# Minibinder variants against a Chloroflexota PRD domain-containing protein

The target is a PRD domain-containing protein from Chloroflexota.

Target sequence: MEQDLEQRLVIFEREGLAAPAIVAFVRQILEWLEREAQCPGDEEHMGPLASHLLLALERVRRGEDLGSAWSPLVHEEASTLTVLPHLQDWAGQIRAQALQQLDLRLPAEEEDFLLLHLGALVLRGQEP

Starting binder: SEEEILKENKKDEEHFLDLVKKYFPEKYEEAKEYVKELGEDDKNSDYKYFIFLARLLRYGVEKGLLNEEQIANLVKQDLDYLFEVILVKKKQQ

Here is the predicted structure of the unmutated complex.
Amino acid sequence: MEQDLEQRLVIFEREGLAAPAIVAFVRQILEWLEREAQCPGDEEHMGPLASHLLLALERVRRGEDLGSAWSPLVHEEASTLTVLPHLQDWAGQIRAQALQQLDLRLPAEEEDFLLLHLGALVLRGQEP
Amino acid sequence: SEEEILKENKKDEEHFLDLVKKYFPEKYEEAKEYVKELGEDDKNSDYKYFIFLARLLRYGVEKGLLNEEQIANLVKQDLDYLFEVILVKKKQQ
Repeated sequence: MEQDLEQRLVIFEREGLAAPAIVAFVRQILEWLEREAQCPGDEEHMGPLASHLLLALERVRRGEDLGSAWSPLVHEEASTLTVLPHLQDWAGQIRAQALQQLDLRLPAEEEDFLLLHLGALVLRGQEP
Repeated sequence: SEEEILKENKKDEEHFLDLVKKYFPEKYEEAKEYVKELGEDDKNSDYKYFIFLARLLRYGVEKGLLNEEQIANLVKQDLDYLFEVILVKKKQQ
């Protein structure tokens, strides 16, 4: 994992923006995705995904679930990405692992945002 | 054209800041400074993602797809992202 991306995770933990267990989980997920998607584990490719996942999990941990944050536009955009292999499986595994390891249930609406991030990761990971 | 893209991004930013002023007025001045600090580099992944979030919010509001509670919640979510990205950028220096 690239130094600046690791610093992003360390800063989230040090500044109290996410619990240490959540930061450790997200680090594991990013390293797993680096292998599975063959995408560089750096700020450019994974920074927004890292921040999004940290925020989403911490929001759930604090009981600050946004409820009906579902967006028809986000859903429509995410649906165009389902033609890419593995994205829905990866999003499902991330949600399942969050429940298994952290006892945190990411809302089903989060799958749309995960698909957007994972799609961008796959498409940008194919670039130098 | 790139000029038209940046013009639309500006509309998304301004719309987001108007909503911050409405729903979270105590954070408006700081949010305005952070949007400026985030810059206009369309190759920066954090900038691109912030613009995407702001654009989705603007579209949802303009099409009447969101109620007041949904709008406030999405604005808060976007604010949290913006503030944390800027904090990270400052600490990485």

All structures and binding outcomes here are predictions, and none has been checked by experiment.

## Round 1: F52W + D78I

With F52W + D78I, computed binding goes up sharply over the starting design. On binder helix 3, F52 rests against target L116, and the larger W52 also reaches target F113. On helix 4, D78 has no stable partner, whereas I78 meets target W70. Binder L53 also settles against target W70 and F113.

Covering this aromatic patch and removing a nearby charge could both help, but their effects are not separated here. The double mutant becomes the reference.

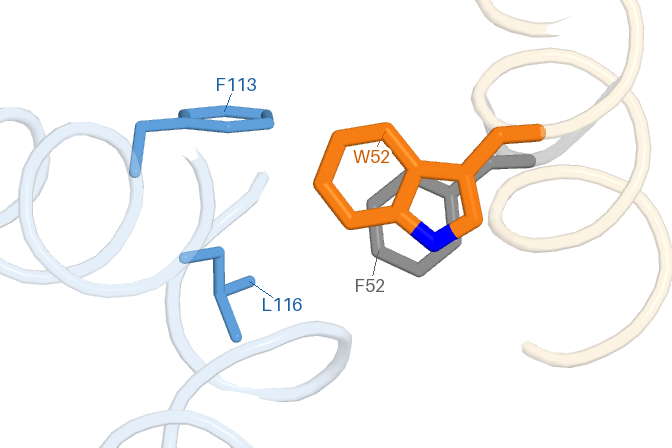
F52W beside target F113 and L116, with the old side chain in gray, the new one in orange and target residues in blue. Throughout, dashed lines are the polar contacts of just the one model drawn; the text counts only contacts that most of the models share.

## Round 2: L57R

The calculation strongly disfavors L57R. Leucine and arginine alike only graze target L73, so the direct contacts do not explain the drop. Elsewhere, binder Q77 loses its hydrogen bond and packing with target R59, and binder S45 loses its hydrogen bond to the backbone of target E43. A long, charged side chain may disturb how the helices sit. The reference keeps L57.

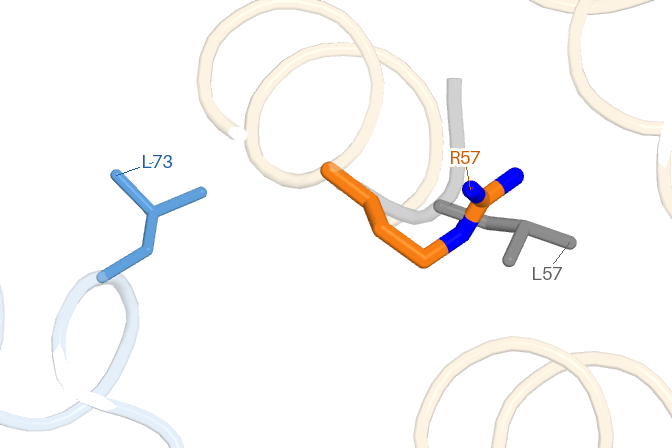
L57R shown with target L73.

## Round 3: I78A

I78A leaves computed binding about level. Alanine no longer reaches target W70, although binder Q77 now does, and binder Y49 stops packing against target H52. The isoleucine contact therefore looks dispensable, which suggests that the earlier gain comes from removing the aspartate, adding W52, or both. I78 stays in the reference.

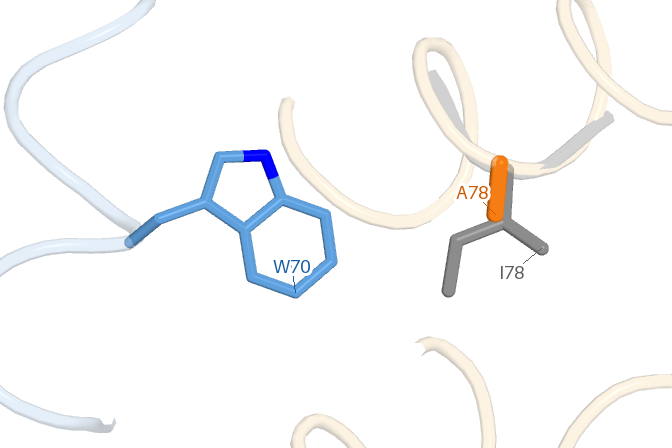
I78A next to target W70.

## Round 4: Y49F + W52F + L56K

Together, Y49F + W52F + L56K are computed to be roughly neutral. Without its hydroxyl, F49 gives up the hydrogen bonds to target H52 and H117 and lies against target F113 and H117. F52 keeps target L116 and exchanges F113 for V74. K56 stays on target L73, trades W70 for V74 and forms a salt bridge with target E77.

Gains and losses in polar pairing may be cancelling. The reference is unchanged.

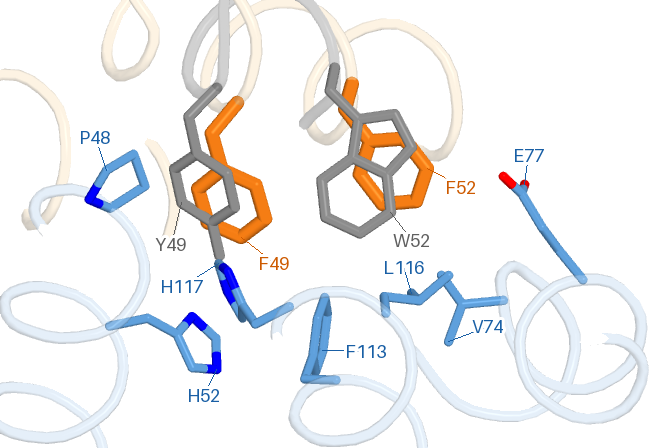
Y49F and W52F among target P48, H52, V74, E77, F113, L116 and H117.

## Round 5: Y59S + D80Y + V85Q

Computed binding falls steeply with Y59S + D80Y + V85Q. Binder Y59 and D80 have only glancing contacts with target L73 and L55, respectively, and their replacements hold none steadily. Q85 gains hydrogen bonds to target R8 and S51, while binder S45 loses its bond to the backbone of target E44.

New hydrogen bonds need not repay the cost of taking a polar group out of water, though any of these mutations could be responsible. None is kept.

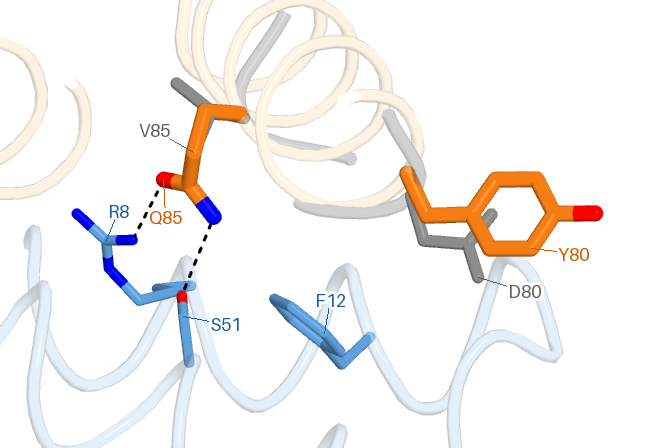
V85Q and D80Y with target R8, F12 and S51.

## Round 6: L57Q + L74F + L87Q

L57Q + L74F + L87Q is computed to be highly unfavorable. Q57 loses the faint contact with target L73, F74 retains target W70 but leaves A69, and Q87 shifts from target E15 to L17. Binder Q77 again loses its hydrogen bond to target R59.

The result agrees with round 2 in suggesting that position 57 tolerates polar residues poorly, but the other mutations may contribute. The reference stands.

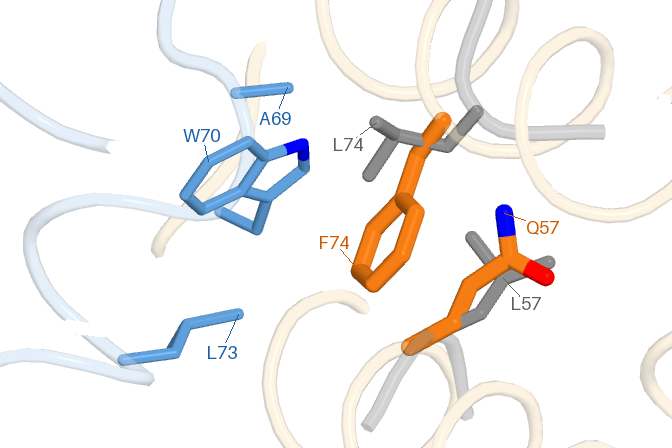
L74F and L57Q near target A69, W70 and L73.

## Round 7: D46E + L53A + E84L

The calculation heavily disfavors D46E + L53A + E84L. It yields no reliable placement of the binder, so the new contacts cannot be read. In the reference, D46 forms a salt bridge with target R8, L53 covers target W70 and F113, and E84 lies on target F12 and L55 while hydrogen bonding to S51. Disturbing all these sites at once may be too much, and the set is dropped.

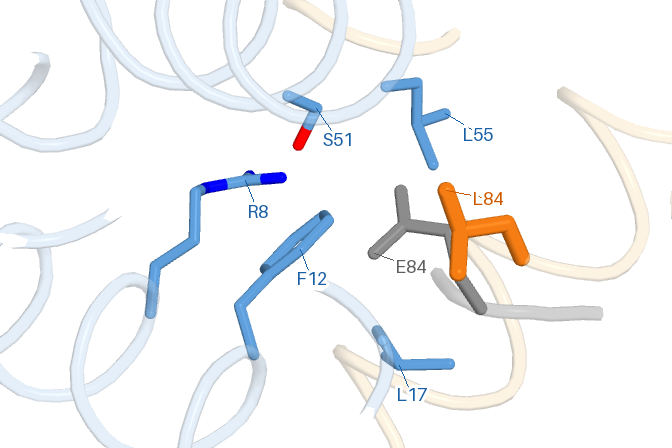
E84L with target R8, F12, L17, S51 and L55.

## Round 8: L74F + D80E

For L74F + D80E, computed binding goes far down. E80 gains packing against target L55 and a salt bridge with target R59. F74 keeps target W70 but swaps A69 for L73, and binder L56 and I78 both lose touch with target W70.

The rigid phenyl ring may fit poorly around that tryptophan, consistent with round 6, although neither round isolates it. The reference retains L74 and D80.

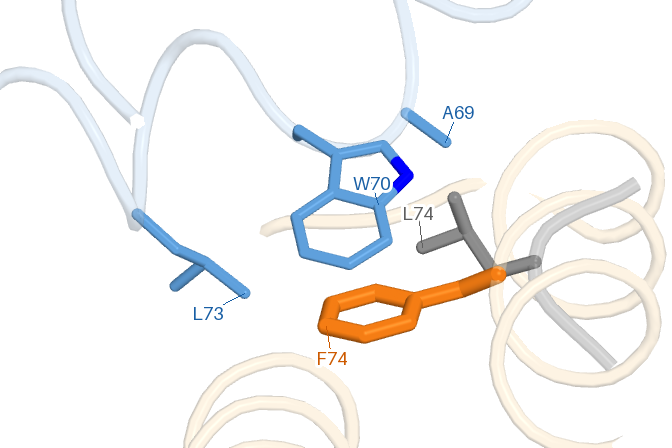
L74F beside target A69, W70 and L73.

## Round 9: D46W + L74M

D46W + L74M is strongly disfavored by the calculation. W46 spreads over target R8, G47, P48 and S51 but cannot form the aspartate's salt bridge with R8. Binder Y49 also loses its packing against target P48 and H52. M74 keeps the leucine's partners, target A69 and W70.

The contacts point toward lost charge pairing and added bulk at position 46, without clearing the methionine. Neither mutation is carried forward.

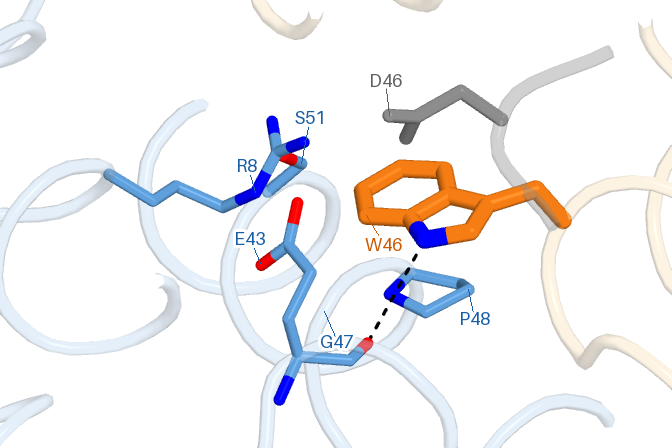
D46W among target R8, E43, G47, P48 and S51.

## Round 10: L56K

On its own, L56K raises computed binding. Leucine contacts target W70 and L73, whereas lysine lies along target L73 and V74 and forms a salt bridge with target E77. Binder W52 also gains contact with target V74 and E77. Lysine probably suits this spot because its carbon chain covers nonpolar surface while its tip reaches an acid.

K56 joins the reference. By comparison, Y49F + W52F appears to offset this benefit in round 4.

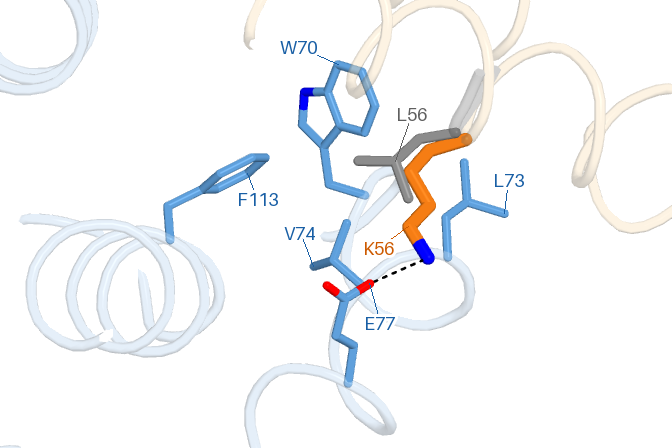
L56K with target W70, L73, V74, E77 and F113.

## Round 11: K91Y

K91Y makes little difference to computed binding. Lysine leans on target I11 and pairs its charge with target E15. Tyrosine packs against both and hydrogen bonds to E15, apparently an even exchange. The reference keeps K91.

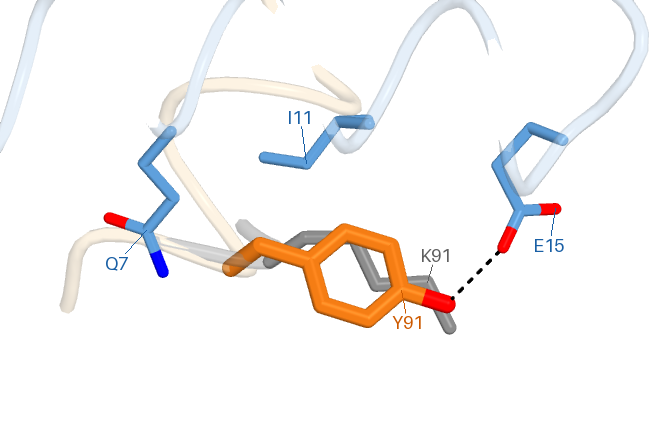
K91Y near target Q7, I11 and E15.

## Round 12: L65Y + N73L + E84I

Computed binding holds about steady with L65Y + N73L + E84I. In a binder loop, Y65 keeps the contact with target L73, while binder position 73 moves from target L66 to D65. I84 touches target F12, L17 and L55, just as the glutamate does, suggesting that a charge is unnecessary there. Binder D80 gains a salt bridge with target R59, but the variant does not displace the reference.

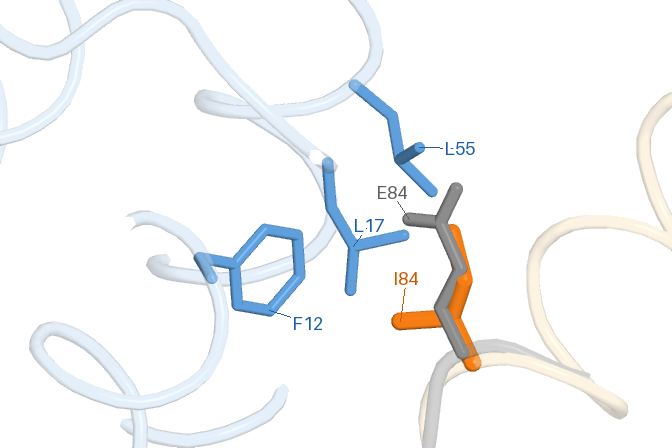
E84I against target F12, L17 and L55.

## Round 13: D18K + W52F + E84A

The calculation favors D18K + W52F + E84A. Position 18, on binder helix 1, has no lasting target contact before or after. F52 keeps target V74 and L116 while releasing E77 and F113. A84 retains target F12 and lets go of L17 and L55.

The shrinking contacts do not explain the gain. Removing acidic residues may reduce repulsion from this acid-rich target, although E84I brings no net gain in round 12, and no single mutation can be credited. All three enter the reference.

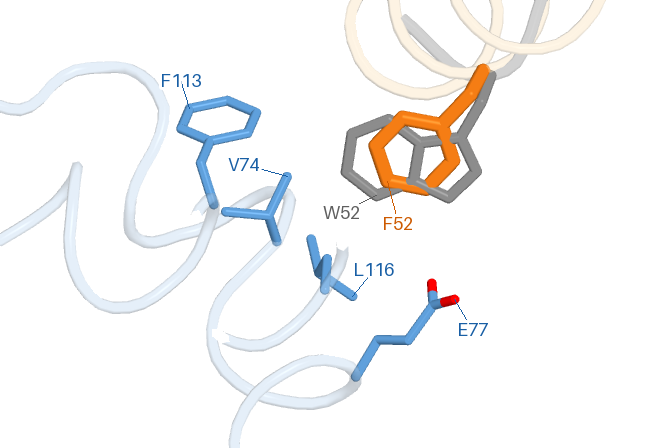
W52F beside target V74, E77, F113 and L116.

## Round 14: N44S + L79I

N44S + L79I is essentially neutral in the calculation. Neither original residue has a steady target partner. S44, in a loop, only brushes target E44, and I79 stays out of contact. Binder S45 gains a backbone hydrogen bond to target E44 with no evident benefit, and the reference stays as it is.

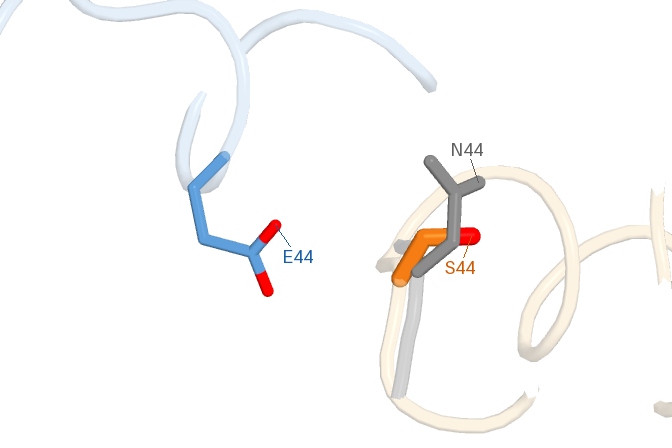
N44S next to target E44.

## Round 15: G60V + L65Y + V88W

With G60V + L65Y + V88W, computed binding drops by a wide margin. V88 nests against target R8, I11 and F12, whereas W88 leaves F12 and reaches target E43. V60 presses on target L73, and Y65 only skims target P72. Binder K56 loses its packing on target L73 and V74, and binder F52 also parts from V74.

Since L65Y appears in a neutral variant in round 12, extra bulk at 60 or 88 is the likelier cause. The set is not kept.

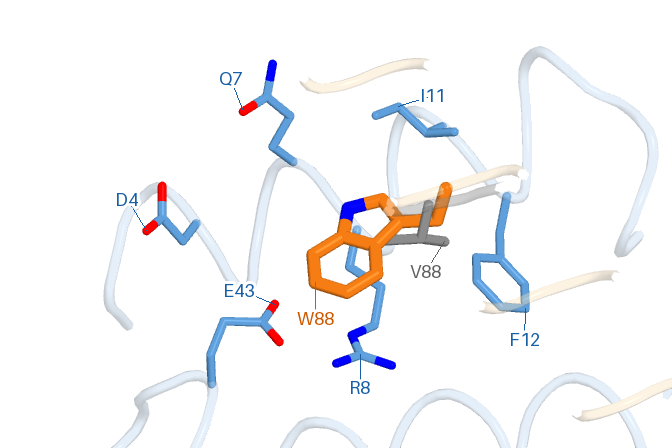
V88W among target D4, Q7, R8, I11, F12 and E43.

## Round 16: L87V

L87V leaves computed binding much as it was. Both side chains rest against target E15, so the shorter one seems sufficient. Binder S45 regains its hydrogen bond to the backbone of target E43. The reference keeps L87.

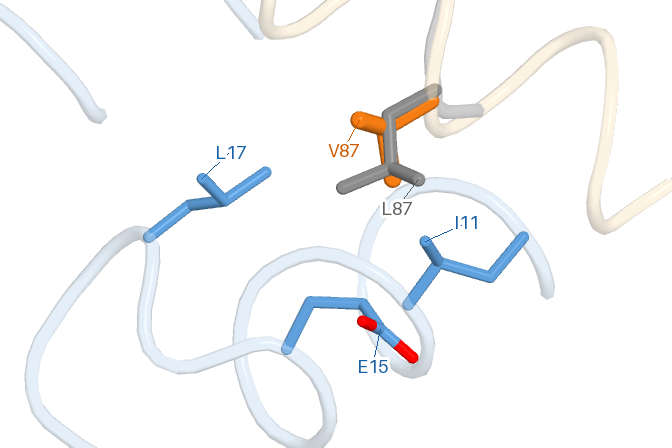
L87V with target I11, E15 and L17.

## Final design: D18K + L56K + D78I + E84A

The round 13 variant is the best overall, with a confidently predicted interface and computed binding far above the start. Position 52 is back to its original phenylalanine.

Final binder: SEEEILKENKKDEEHFLKLVKKYFPEKYEEAKEYVKELGEDDKNSDYKYFIFLARKLRYGVEKGLLNEEQIANLVKQILDYLFAVILVKKKQQ

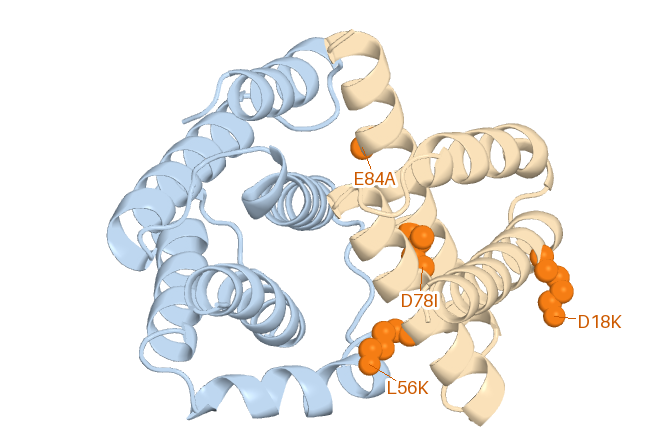
The final complex, with the target in pale blue, the binder in pale orange and side chains that differ from the start as orange spheres.

## What the predictions favor against this target

Binder helices 3 and 4 carry the modelled interface. On helix 3, the clearest preference is for lysine at 56, spanning target L73 and V74 to reach E77. The favored designs also have aspartate at 46 for target R8, tyrosine at 49 for target H52 and H117, either phenylalanine or tryptophan at 52 for target L116, and leucine at 53 for target W70 and F113.

On helix 4, the predictions favor leucine at 74 and a nonpolar residue at 78, isoleucine or alanine, near target W70. Binder Y81 covers target S51 and L55, and the compact V88 fits against target R8, I11 and F12. Alanine suffices at 84, and either lysine or tyrosine at 91 can engage target E15.

The firmest thing to avoid is arginine at 57, even though that position hardly meets the target. Replacing D46 or L74, or adding bulk at 60 and 88, also accompanies large computed losses, but those warnings rest on mutations made in combination.